Nanobody substitutions against a bacterial polyketide cyclase

The nanobody covers a patch of the polyketide cyclase where a helical face meets neighboring loops, presenting hydrophobic side chains with arginines nearby. All structures and binding effects described here are inferred by computation, not measured.

Target: MDAPADADPLYLIRLQREELFRHDVEFVWRWMSATDRFPTWWRWLREFESEGGGLVSGGMLRGLVVPPIPYRFRVGIHFDEVEPAQHITARLSGDLHGPADVSLVPHGTGTRLTIRWHVEMRKPSMRAAARYAKGLMVWGHDQVIDITVRRFHEVLDRAEHAALHDPSDRMG

Starting nanobody: QVQLQESGGGLVQAGGSLRLSCAASGSIYDIKAFTWYRQAPGKQREWVATMPADGKTYYASSVEGRFTLSRDNAKNTVYLQMNSLKPEDTAVYYCNLFAGDDWYWGQGTQVTVSS

Predicted starting complex, target first:
């Protein structure tokens, strides 16, 4: 996945992350696609909106990310192509702008999820900070991702536990 | 419980120096970053400097070259050496600790720089 053409490398952030989940692909997808529930576990996500059906081709998510670092950033994600439980091609917009990709494949009885994006910092205050502290901006980005992924693991673990111990919870 | 205590503030003439300390106590694990903020009267809280766990240091442009952040891991204490102080550095300085999934704030220490 290539960086946006003409973008100054100083303002670019690249992510390529592989994550292994012990839950099968359909279970991971079910919770990943439940975008209306994101504010219940994504602690730093504010003003969240899921439009056009959310995680479907042509859908969109928008939100304000307010991490424990002294800035906020407003982002949108437009889903260009969604192959359920397999692949997502998307574009980030707002304060971070550029292409994104997610793939899911079975891995034993679990799931291997790969996230990639290559985005430009567009917010003036972020671009100003990158001139003096690019490493801190990258570090902050990585922290947000690390914590979000860990929280998602916890969500899947709790959902699986509830389903195994009280089948009536599955219907609520 | 995690608690932060800032110290080292005071009154100093322009061009002078101060060294702030932020001591963290309690059950502290998974330290991700120490950050200093400041808030001048009537203004929004402003980022000053951050040291992530890897020990690199980052500074706001208004203080770079004048302020130096350092850390004593054995004491869970971070220091902010402030040199060439200006009246516009007058503020309450707050320490922030990012540890685990949470952040903790100190009560602040007053720095006043007279002309």

Numbering is sequential along each chain and follows no antibody scheme. Substitutions are always in the nanobody. Each design is built on and compared with the reference, the best design so far.

1. What do A33L, P52Y, Y58Q and W103I do to the starting nanobody? Prediction: The modelled interaction gets much weaker. In the reference, A33 and P52 touch target W139, Y58 lies against target A133, G135 and L136, and W103 rests on target P68. The design has no reliable pose, so its contacts are unknown and no single substitution can be blamed.

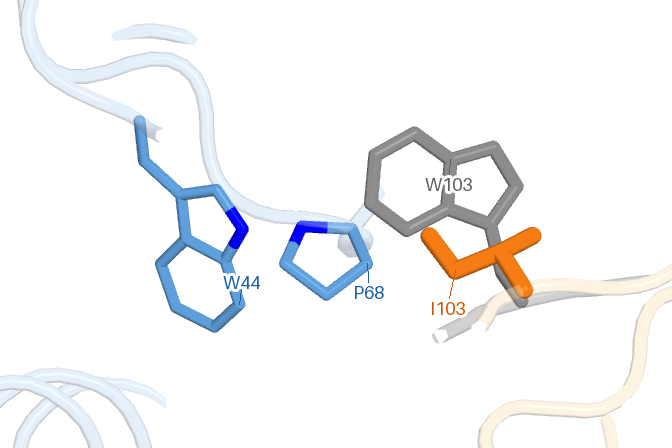
W103I near target W44 and P68, overlaid on the reference pose, with the old side chain gray, the new one orange and target residues blue. Dashes in these pictures mark polar contacts in a single prediction; the text counts only contacts that most of the models share.

2. How does the combination of P52G, Y58W, Y59W and F98L fare? Prediction: It is predicted to impair binding severely. F98, in CDR3, normally spans target W44, P68, W139, Q143 and I147, while Y59 only grazes target Y132. Leucine offers less surface and glycine may loosen CDR2, but the uncertain pose leaves the cause open.

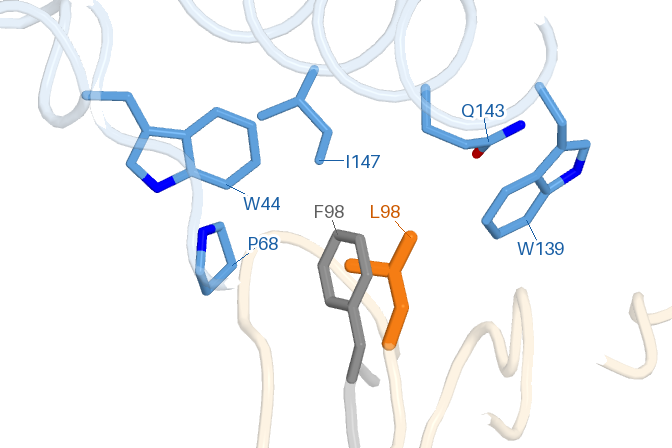
F98L with target W44, P68, W139, Q143 and I147.

3. What follows from P52T, Y59T, F98Y and D101L? Prediction: These are predicted to destabilize the complex. Leucine cannot keep D101's salt bridges to target R150 and R151, and tyrosine brings a hydroxyl into F98's largely hydrophobic surroundings. Either could matter, though no dependable pose emerges.

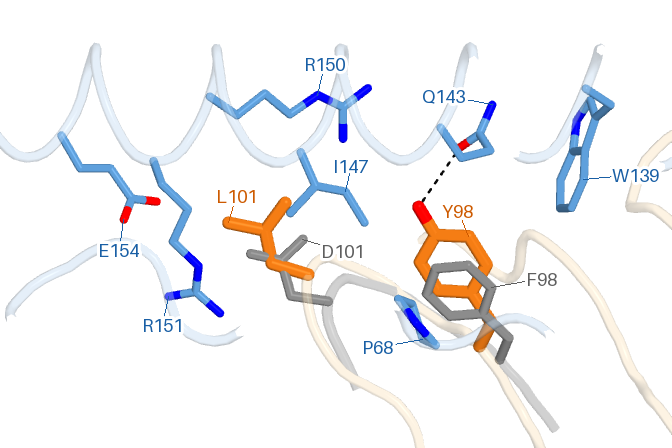
D101L and F98Y with target residues including W139, I147, R150 and R151.

4. What is the effect of T50H, Y59L, F98R and G100V? Prediction: A large drop in binding is expected. In the reference, T50 touches target L136 and G100 skims target I147. Both gain bulk, and a positive charge replaces the F98 ring. Crowding or charge burial is plausible, but the nanobody cannot be placed with confidence.

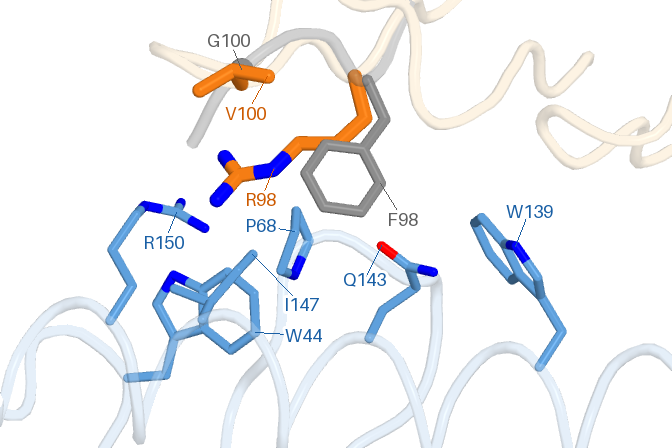
F98R and G100V overlaid on the reference pose, near target W44, P68, W139 and I147.

5. Where do A33L, Y58H, N96Y and D101W lead? Prediction: The set is predicted to be strongly deleterious. N96 has no stable target contact to lose, but the other substitutions alter packing against target W139 and L136 and remove the acid facing target R150 and R151. The new contacts remain unresolved.

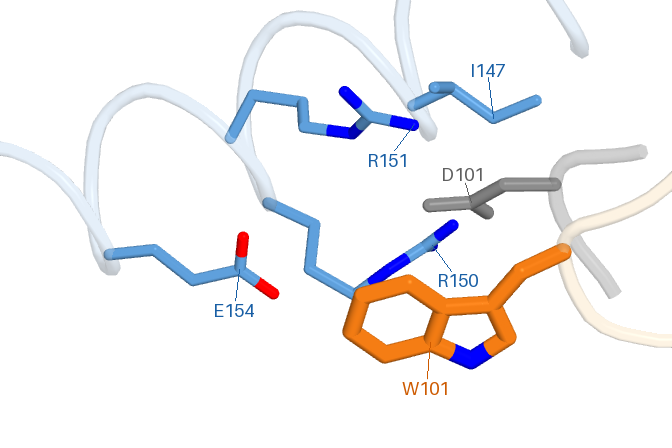
D101W overlaid on the reference pose, near target I147, R150, R151 and E154.

6. What does Y58N do alone in CDR2? Prediction: It is predicted to diminish binding sharply, leaving no reliable pose. Tyrosine covers target A133, G135 and L136. Because glycine has no side chain, this surface can accommodate a flat ring, and the short, polar asparagine probably cannot replace that packing.

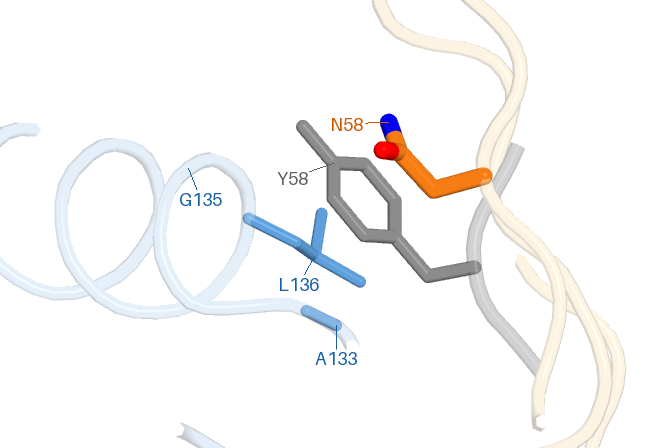
Y58N with target A133, G135 and L136.

7. What does P52I do alone in the same loop? Prediction: The modelled interaction gets much stronger, and this design becomes the reference. Like proline, isoleucine contacts target W139, but its branched side chain may fit the indole ring better. Elsewhere, nanobody W47 gains contact with target Y132 and D101 with target I147, suggesting a snugger fit overall.

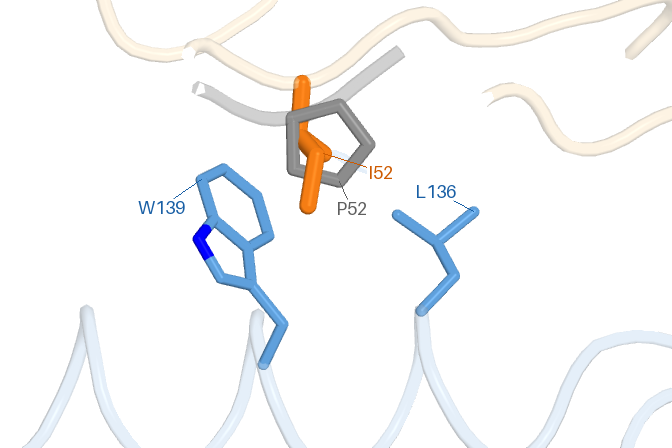
P52I with target L136 and W139.

8. How do I52M, Y58E, N96F and F98L compare with this reference? Prediction: They are predicted to destabilize the complex greatly. Flexible methionine replaces I52 at target W139, an acid replaces the ring over target L136, and position 98 shrinks. Glutamate seems ill suited to that nonpolar patch, but with no trustworthy pose the effects cannot be separated.

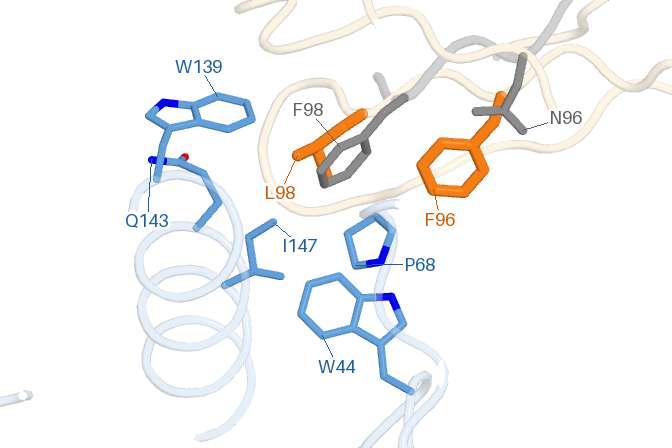
F98L and N96F with target W44, P68, W139, Q143 and I147.

9. What happens with Y58N, F98L, D101K and W103N? Prediction: Modelled binding is greatly impaired, and the pose is uncertain. Y58N is already predicted to be damaging alone. In addition, lysine puts a positive charge where D101 pairs with target R150 and R151, and asparagine replaces the ring lying on target W44, V66 and P68.

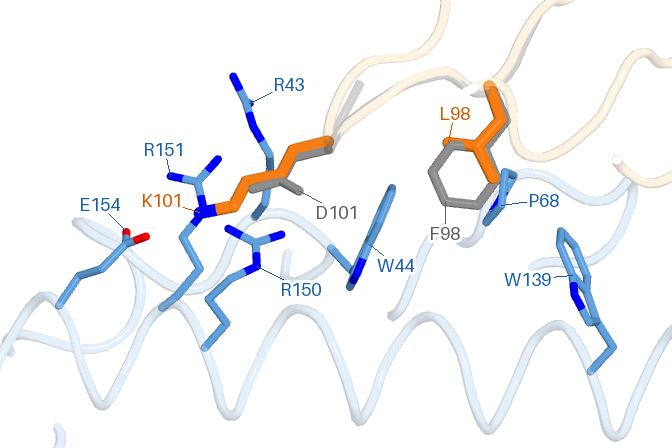
F98L and D101K overlaid on the reference pose, near target residues including P68, W139, R150 and R151.

10. What comes of T50V, I52R, N96R and D101S? Prediction: The complex is predicted to be far less stable. Valine is close in size to the threonine touching target L136, but I52's hydrophobic contact with target W139 is altered and D101's charge is gone. Adding positive charge near the target's arginines may contribute, though no convincing pose is available to check.

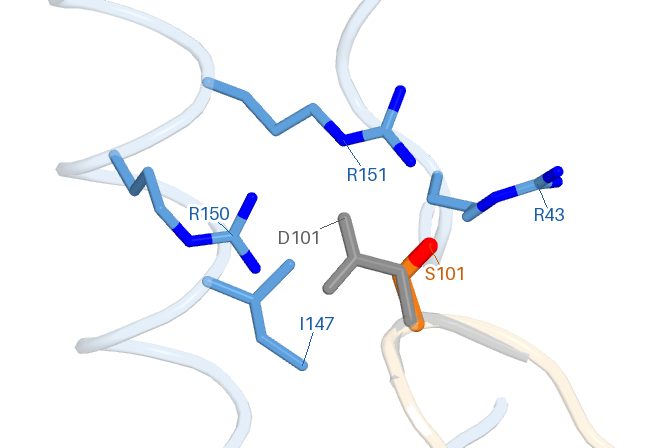
D101S overlaid on the reference pose, near target R43, I147, R150 and R151.

11. What is the result of I28V, Y29S, Y58W and W103F? Prediction: Together they are predicted to improve binding, and all are carried into the new reference. CDR1 positions 28 and 29 have no lasting target contact before or after. W58 covers target A133, G135 and L136 as tyrosine did. F103 keeps target P68 but loses W44 and V66, and nanobody K32 leaves target Q143. The broader ring at 58 may help, but it also appears in design 2, and the contacts do not explain the gain.

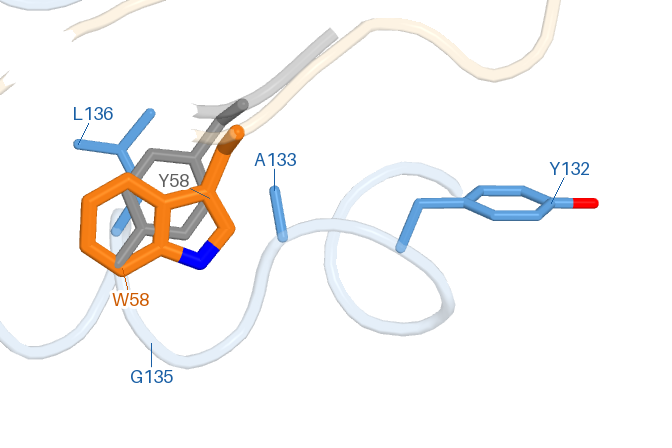
Y58W with target Y132, A133, G135 and L136.

12. How does the reference respond to I52P, F98P, D101E and D102V? Prediction: The modelled interaction weakens drastically, with no credible pose. I52P undoes the substitution from design 7, proline replaces the F98 ring, and valine removes D102's salt bridge to target R43. Glutamate keeps the charge at 101, but its effect cannot be judged in this company.

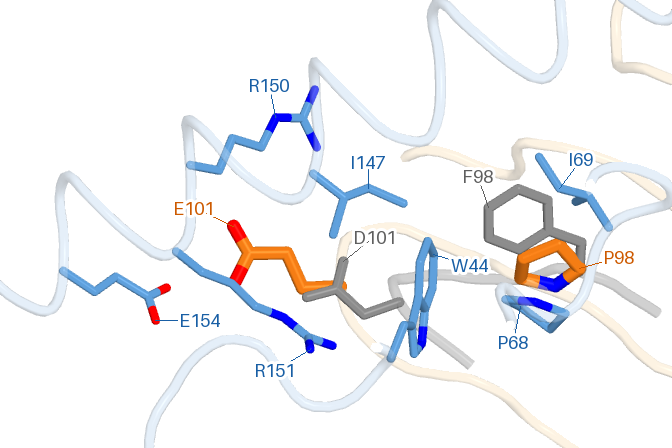
D101E and F98P with target residues including W44, P68, R150 and R151.

13. What does D101G do by itself in CDR3? Prediction: It is predicted to be highly deleterious. Aspartate packs against target I147 and R151 and forms salt bridges with target R150 and R151. Glycine only brushes I147, and the nanobody shifts position. The acid probably anchors this edge of the interface, although added loop flexibility may also contribute.

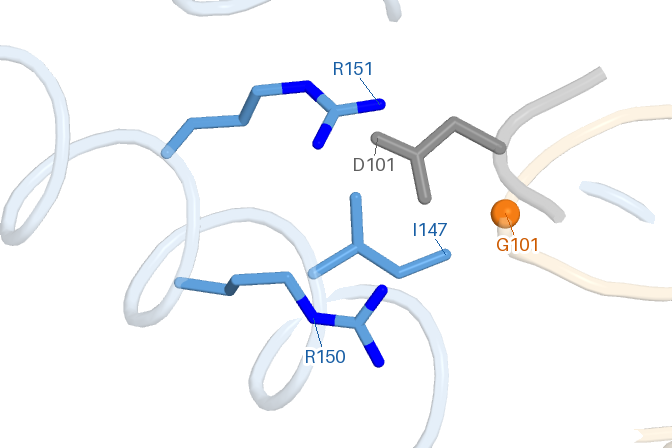
D101G with target I147, R150 and R151.

14. What does F98L do by itself? Prediction: It is predicted to diminish binding. Phenylalanine reaches target W44, P68, W139, Q143 and I147, whereas leucine retains only P68. In this setting, the smaller side chain seems unable to bridge the target's loops and helix.

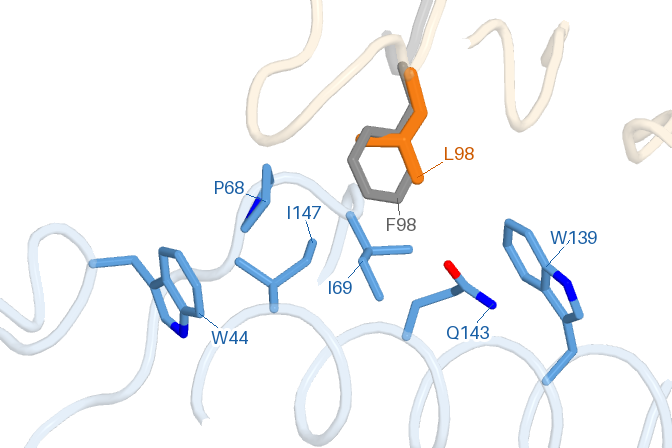
F98L with target W44, P68, I69, W139, Q143 and I147.

15. What do D30N, F34W, N96L and F98L do together? Prediction: They are predicted to boost binding, and all are kept. Positions 30 and 34 make no persistent target contact before or after. L96 gains target I69, as does F103, and L98 now lies against target W139 and Q143. D101 adds packing on target R150 but loses R151, W47 loses target P70, and K32 approaches the like-charged target R150. The leucines may share the bridging role of F98, but N96L is never tested alone, so the credit belongs to the set.

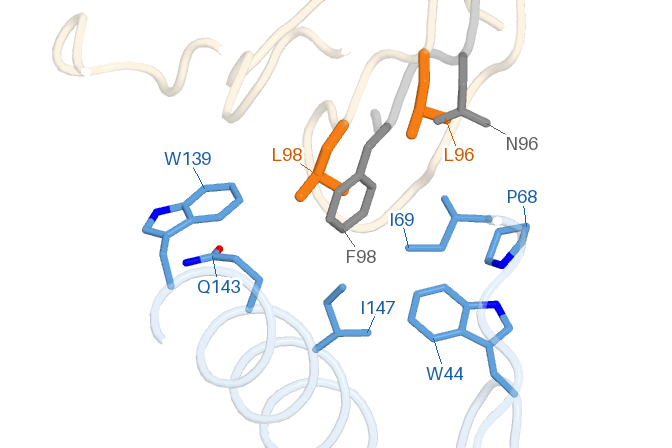
F98L and N96L with target W44, P68, I69, W139, Q143 and I147.

Design 15 is the best overall, with a confidently modelled interface and predicted binding far stronger than at the start. It carries I28V, Y29S, D30N, F34W, P52I, Y58W, N96L, F98L and W103F.

Final nanobody: QVQLQESGGGLVQAGGSLRLSCAASGSVSNIKAWTWYRQAPGKQREWVATMIADGKTWYASSVEGRFTLSRDNAKNTVYLQMNSLKPEDTAVYYCLLLAGDDFYWGQGTQVTVSS

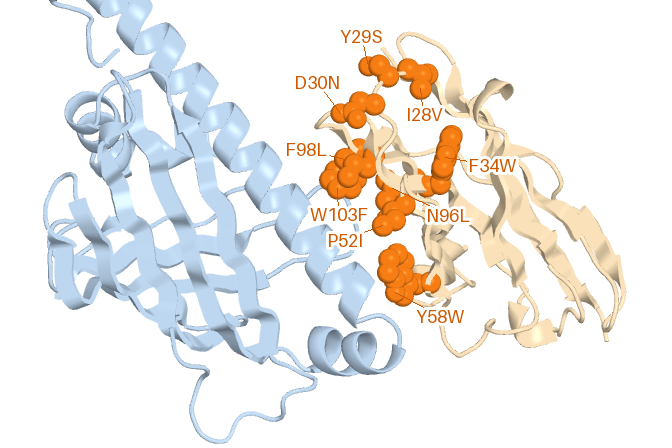
The final complex, with the target pale blue, the nanobody pale orange and side chains that differ from the start as orange spheres.

For this target, the predictions favor a hydrophobic center with acidic residues at its edge. On the helical face, they favor isoleucine at nanobody position 52 against target W139, and a large aromatic ring at 58 over target A133, G135 and L136. Position 98 suits a hydrophobic side chain chosen with its neighbors: phenylalanine is preferred when only that position changes, while leucine works in the set that includes L96. The target loop from P68 to P70 is covered by nanobody L96 and F103 and by framework Y37 and W105, the last also hydrogen bonding to the backbone of P68.

At the edge, the predictions favor keeping D101, which pairs with target R150 and makes a backbone hydrogen bond to target R43. D102 also pairs with R43, though it is never tested alone. The clearest things to avoid are a small polar residue at 58, loss of the acid at 101, and shrinking 98 with no other change. Arginine or lysine at 52, 96, 98 or 101 also looks unpromising, although that evidence comes only from combined substitutions.